Substitutions in a minibinder designed against a PTS EIIA type-2 domain

The target was a PTS EIIA type-2 domain-containing protein from a bacterium of the FCB group; the sequence used may represent one domain of it.

Target sequence: MDKWDRILRPDNIVVGLRSNRKFDALRELTAVFDNDDAVTDPKAFLSNLILREKQSSTGIGKGVAVPHAHEDSIRSQILAIGISTQGIDFDSIDGEPVRVVAILGTPRKHQKQHMELLAALSRLLQHEQVRETLVAAADAAEVTDIFKRSSG

The site combined nonpolar side chains from helices and loops, two histidines on strands, and several polar and charged residues. The binder was an 87-residue minibinder with three helices.

Starting design: MTEAEELRLDLEEIKKNAIPIMESPNTKKAIEYTKEEIKTYKKRFHEVKDSDDPYDQEVLSILRAILLILWWILYNLKEKLKKEEAQ

All structures and changes in binding described here came from computation, not experiment.

In the starting model, binder helix 3 supplied most of the interface. Its L68, I69 and W72 together covered target I60, V66, M115 and L118, and W72 also met target H68, H70 and H114. On either side, binder R64 hydrogen-bonded to the backbone of target I60, and binder Y75 lay against target R52 and Q55. From helix 1, K15 formed a salt bridge with target E116, while F45 of helix 2 rested on target I93. Each trial introduced substitutions into the working design, meaning the best binder up to that point, and was compared with it.

Trial 1. R64→S/L68→W gave a large predicted loss. Binder R64 had contacted target I60, K62 and Q126, and binder L68 had fitted against target I60, V66 and L118. The variant could not be placed reliably, so its contacts were unknown. Serine may have been too short to replace arginine, or tryptophan too bulky for the leucine's space. The starting design was retained.

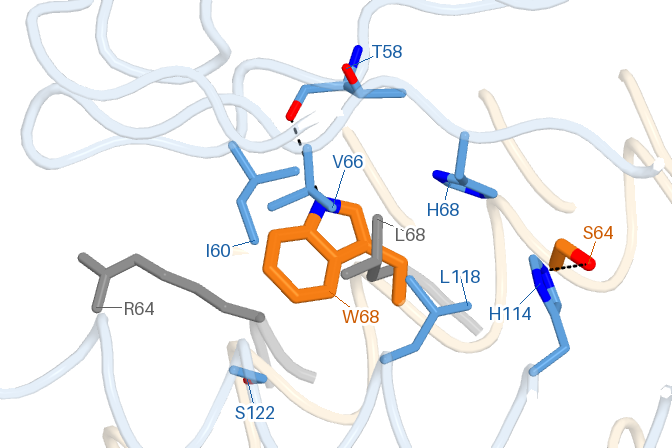
Binder R64→S and L68→W with target residues including I60, V66 and L118, showing old side chains in gray, new ones in orange and target residues in blue. In every panel, a dashed line is a polar contact in that particular model; the discussion ignores those that don't recur across predictions.

Trial 2. E23→H/Y75→F was computed to be favorable. On helix 1, E23 had made no steady contact, whereas histidine hydrogen-bonded to target Q111. On helix 3, phenylalanine preserved the tyrosine's contacts with target R52 and Q55 and added L51, although binder W72 lost contact with target H68. Either the new hydrogen bond or a less polar ring beside a leucine could have accounted for the gain. Both substitutions entered the working design.

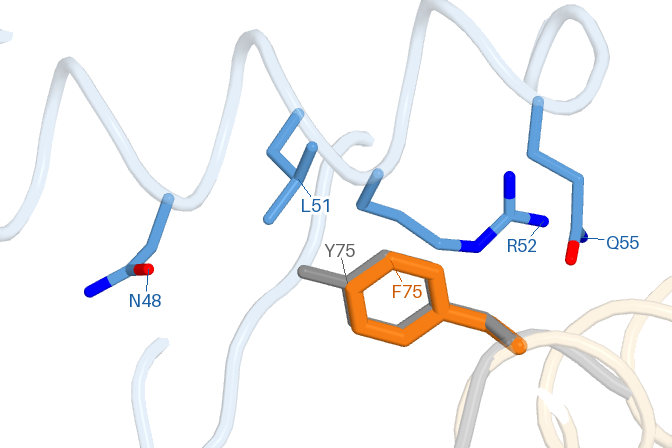
Binder Y75→F beside target N48, L51, R52 and Q55.

Trial 3. K42→L/I69→L was expected to hurt binding considerably and was not kept. Position 42, on helix 2, gave up only a marginal contact with target I93. Leucine at 69 still touched target M115 but no longer reached L118, suggesting that the branching of isoleucine suited this surface. The salt bridge from binder K15 to target E116 also disappeared, as did the packing of binder H46 against target I93.

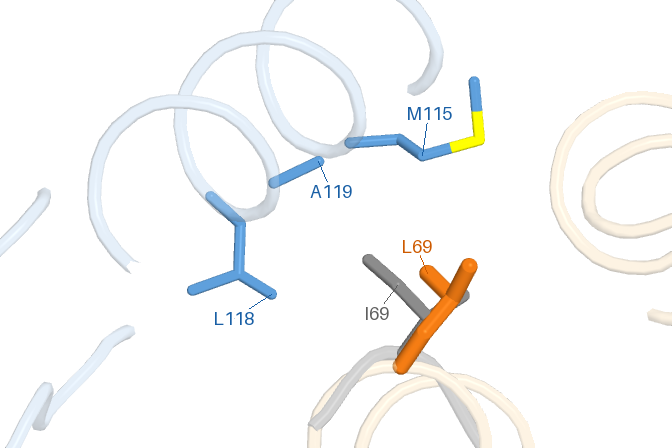
Binder I69→L with target M115, L118 and A119.

Trial 4. I69→Y/F75→M produced a predicted loss, leaving the working design unchanged. The binder adopted a different pose: residue 69 moved from target M115 and L118 to I60, I93 and the backbone of S57, and residue 75 moved from target L51, R52 and Q55 to S122, R123 and Q126. Tyrosine may not have fitted where isoleucine had, but the rearrangement could not be assigned to one substitution.

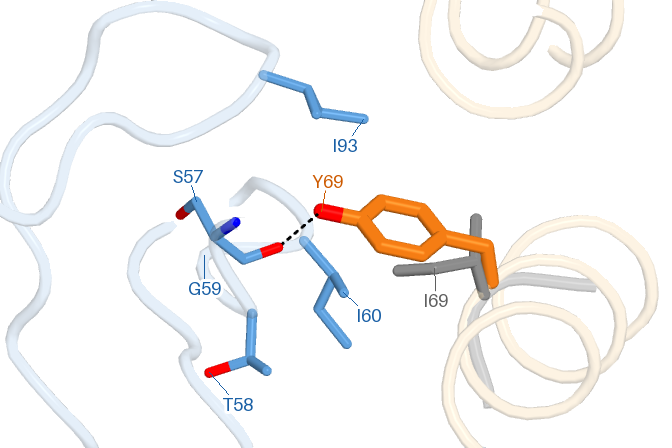
Binder I69→Y near target S57, I60 and I93, with the old binder superimposed on the new pose.

Trial 5. I19→T/F75→S was predicted to be highly damaging and was discarded. On helix 1, threonine replaced packing against target Q111 with a hydrogen bond. Serine at 75 hydrogen-bonded to target R52 and Q55 but lacked the ring's contact with L51. Because polar groups must give up water to pair with each other, the new bonds plausibly repaid little of the lost nonpolar contact.

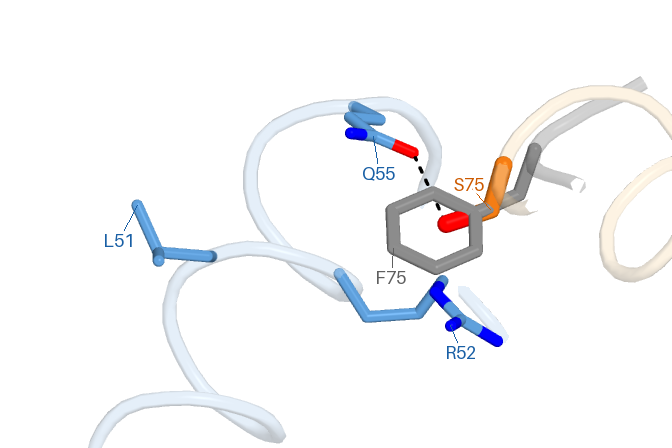
Binder F75→S facing target L51, R52 and Q55.

Trial 6. For S61→T/W72→S, a large loss was predicted. Threonine at 61, on helix 3, stayed against target Q126, now hydrogen-bonding through the backbone. Binder W72 had spanned target H70, Q111, H114, M115 and L118, with a hydrogen bond to H70, whereas serine touched only H68 and M115. Removal of the broad indole ring was the likelier cause, though it was not tested alone. Neither substitution was kept.

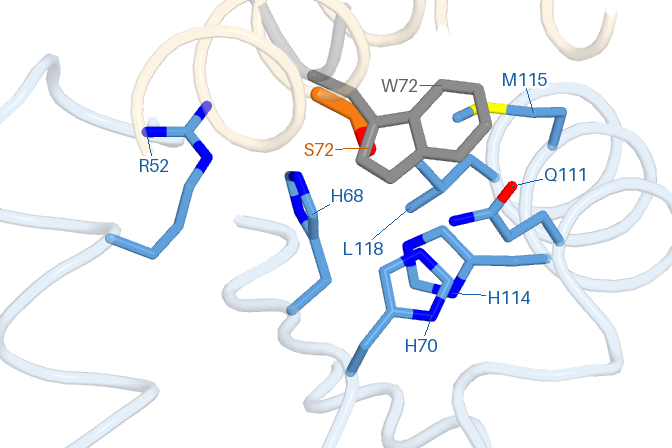
Binder W72→S among target residues including H68, H70, H114, M115 and L118.

Trial 7. R64→W/L74→V was computed to be strongly unfavorable and was dropped. Tryptophan retained contact with target I60 and K62 and extended to V64, S122, L125 and Q126, but lacked the arginine's hydrogen bond to the I60 backbone. Further along helix 3, valine only grazed target Q55, against which leucine had packed. The wider contact at 64 apparently did not offset these losses, or that of the hydrogen bond between binder S61 and target Q126.

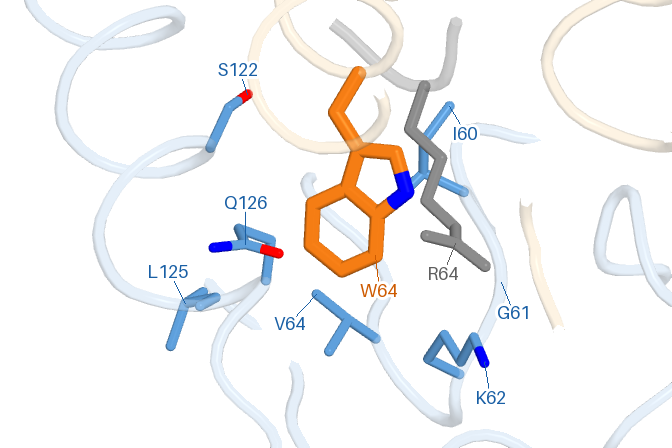
Binder R64→W with target residues including I60, K62, L125 and Q126.

Trial 8. K15→R/I19→S, both on helix 1, led to a large predicted loss and was not carried forward. Arginine preserved the positive charge and the contact with target M115, yet did not form the lysine's salt bridge with E116. Serine scarcely reached target Q111, and binder L68 and W72 both came away from target L118. Matching the charge therefore seemed insufficient to preserve the local geometry.

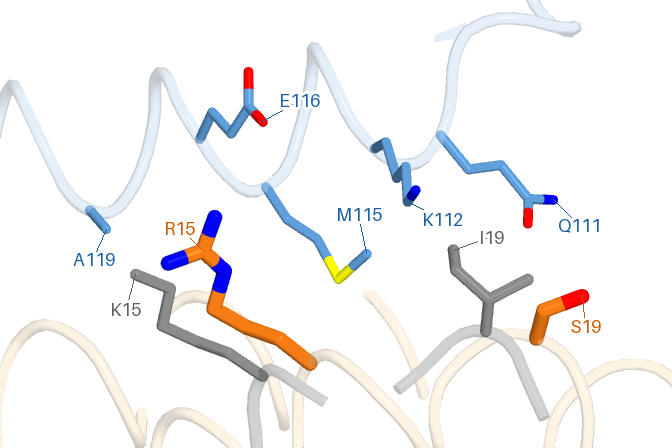
Binder K15→R and I19→S opposite target Q111, K112, M115, E116 and A119.

Trial 9. F45→R/I69→T was expected to hurt severely, and the working design stood. In an altered pose, residue 45 left target I93 and D94 for M115, while residue 69 left target M115 and L118 and only brushed I93. Making two nonpolar contact residues charged or polar probably removed support for the original orientation.

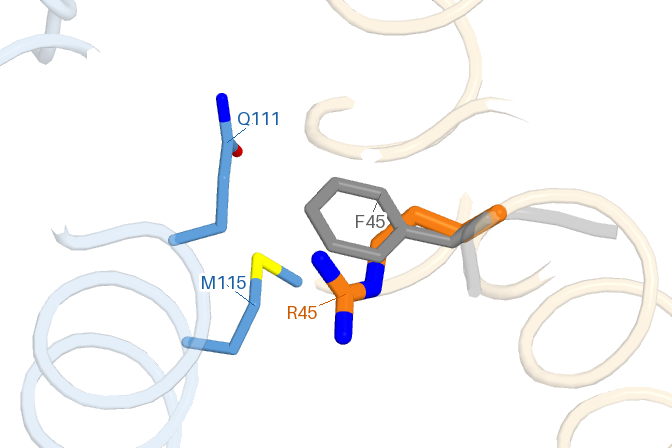
Binder F45→R near target Q111 and M115, with the old binder superimposed on the new pose.

Trial 10. H46→L/F75→Q was predicted to be very damaging and was set aside. On helix 2, leucine retained little of the histidine's contact with target I93. Glutamine at 75 lay against target R52 and hydrogen-bonded to its backbone, but lost L51 and Q55. A new salt bridge between binder E79 and target R52 did not rescue the variant, again suggesting that polar interactions here were a poor exchange for aromatic packing.

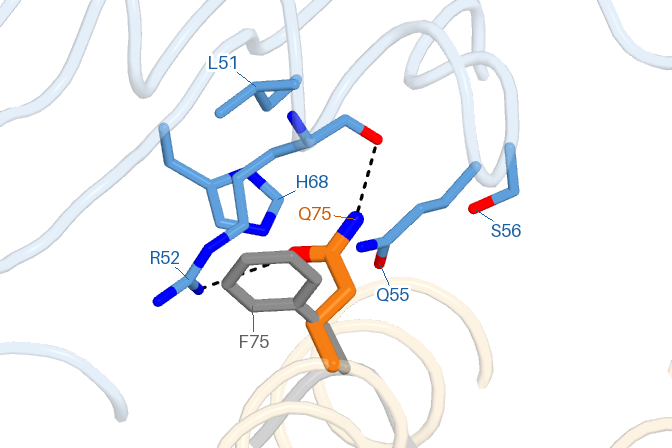
Binder F75→Q beside target L51, R52, Q55, S56 and H68.

Trial 11. With Q57→L/L74→G, both on helix 3, the predicted loss was large. Position 57 lost a faint contact with target K62, and glycine at 74 kept almost none of the leucine's packing against target Q55. These small changes did not readily explain the size of the loss; glycine may also have destabilized the helix. The pair was not adopted.

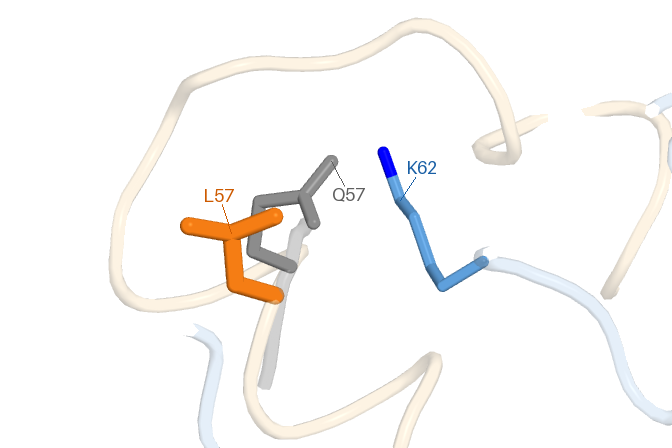
Binder Q57→L near target K62.

Trial 12. S61→L/L68→M was computed to be markedly unfavorable and was rejected. Leucine at 61 touched target Q126 without the serine's hydrogen bond. Methionine at 68 maintained contact with target I60 and L118 but not V66, and binder H46 separated from target I93. Extra bulk at 61 or a more flexible side chain at 68 may have fitted less well, but the contacts did not establish a cause.

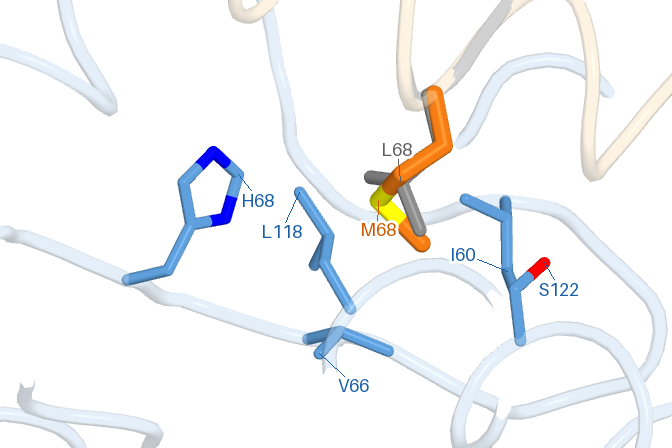
Binder L68→M with target I60, V66, H68, L118 and S122.

Trial 13. I19→T/S61→H resulted in a large predicted loss, so neither substitution was retained. Threonine again exchanged packing against target Q111 for a hydrogen bond, and histidine reproduced the serine's interactions with target Q126. Binder W72 even gained contacts with target H68 and H114, so the interface offered no clear explanation. I19→T had also appeared in trial 5, which cast suspicion on it without isolating its effect.

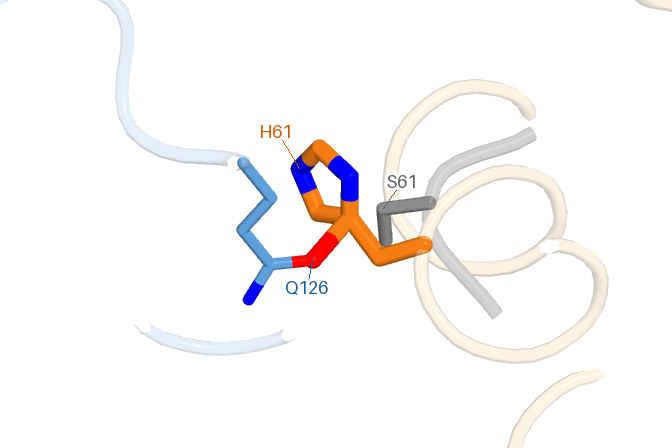
Binder S61→H next to target Q126.

Trial 14. K15→W/F75→V was expected to hurt greatly and was not kept. No reliable binding arrangement emerged, leaving only the old contacts to interpret. Tryptophan could not supply the lysine's charge to target E116, and valine was probably too short to cover target L51, R52 and Q55 as phenylalanine had.

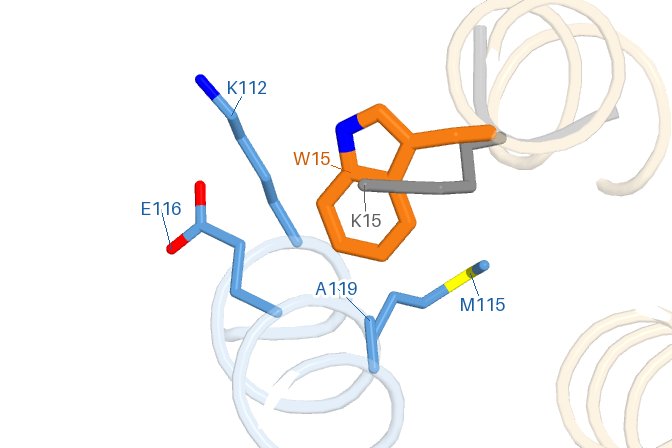
Binder K15→W with target K112, M115, E116 and A119.

Trial 15. L67→D/K78→H, both on helix 3, was predicted to be severely damaging. Binder L67 and K78 had made only glancing contacts with target I93 and Q55, respectively, yet the variant's position on the target was uncertain. The old contacts did not account for this. Aspartate, which is charged and a poor helix former, may have disturbed the binder's own fold. The working design remained as before.

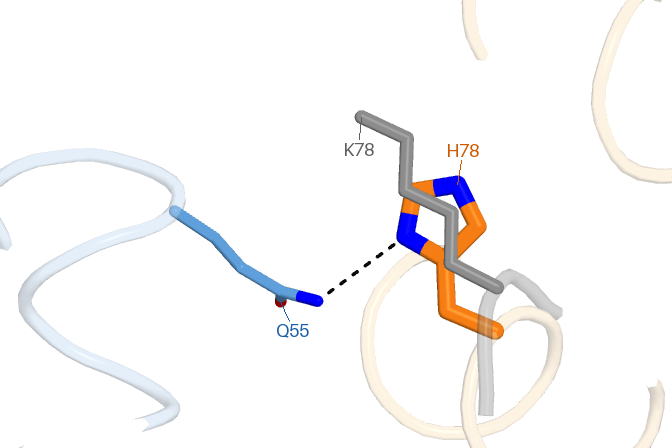
Binder K78→H near target Q55.

Trial 16. K15→M/W72→E was computed to be unfavorable and was not adopted. Methionine lay against target M115, E116 and A119 but could form no salt bridge. Glutamate at 72 lost target H70 and Q111, but paired with R52, hydrogen-bonded to H68 and H114, and still touched M115 and L118. These interactions may explain why the loss was smaller than with serine at 72 in trial 6, although the accompanying substitutions differed.

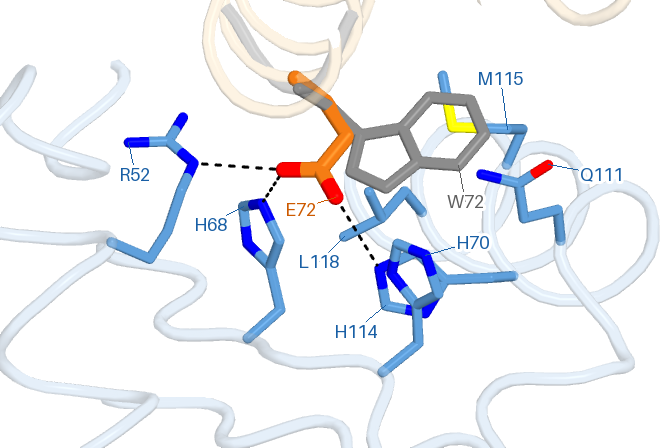
Binder W72→E among target residues including R52, H68, H70 and H114.

Trial 17. S61→A/W71→Q gave a predicted gain. Alanine stayed against target Q126 without a hydrogen bond, indicating that this bond was dispensable. At 71, also on helix 3, glutamine gave up the tryptophan's packing against target I93, kept the backbone hydrogen bond to target Q55 and added a hydrogen bond to S56. A polar side chain may have suited that loop better, with I93 still covered by binder helix 2, but the two effects were not separated. Both substitutions entered the working design.

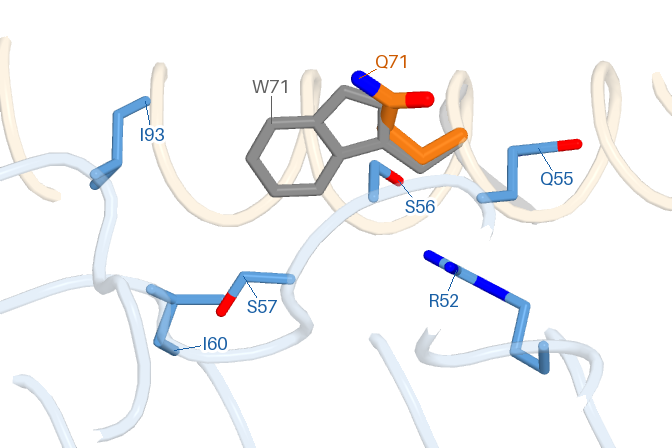
Binder W71→Q with target residues including Q55, S56 and I93.

The best design overall was that of trial 17. It carried E23→H/S61→A/W71→Q/Y75→F and was predicted to bind better than the starting design. Its interface was modelled with confidence, although the hydrogen bond from binder H23 to target Q111 was no longer among its contacts.

Final design: MTEAEELRLDLEEIKKNAIPIMHSPNTKKAIEYTKEEIKTYKKRFHEVKDSDDPYDQEVLAILRAILLILQWILFNLKEKLKKEEAQ

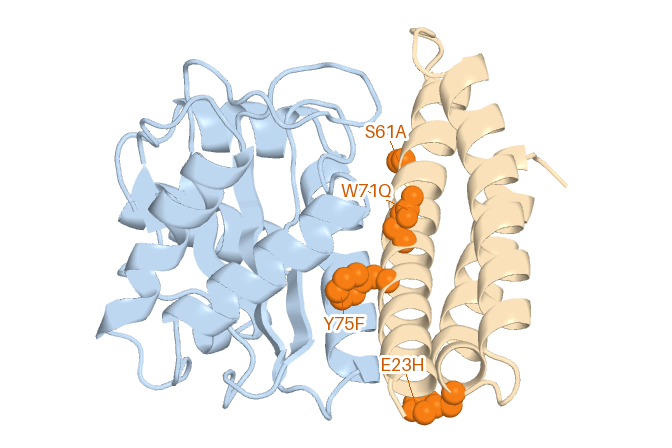
The whole final complex, with the target in pale blue, the binder in pale orange and side chains that differ from the start as orange spheres.

Because substitutions came in pairs, preferences at single positions remained inferences. The predictions favored an interface carried by binder helix 3: leucine at 68 and isoleucine at 69 against target I60, M115 and L118; tryptophan at 72 spanning target H70, H114 and M115; and phenylalanine at 75 over target L51, R52 and Q55. Around this core they favored arginine at 64 for the target I60 backbone, glutamine at 71 for target S56, a small residue at 61 beside target Q126, and retention of leucine at 67 and 74. Support came from binder K15 paired with target E116, binder I19 against target Q111, and binder F45 and H46 against target I93. The predictions disfavored reshaping the aliphatic residues at 68 and 69, enlarging residue 61, placing aspartate at 67 or glycine at 74, and exchanging the rings at 72 and 75 for smaller or polar side chains, even when new hydrogen bonds formed.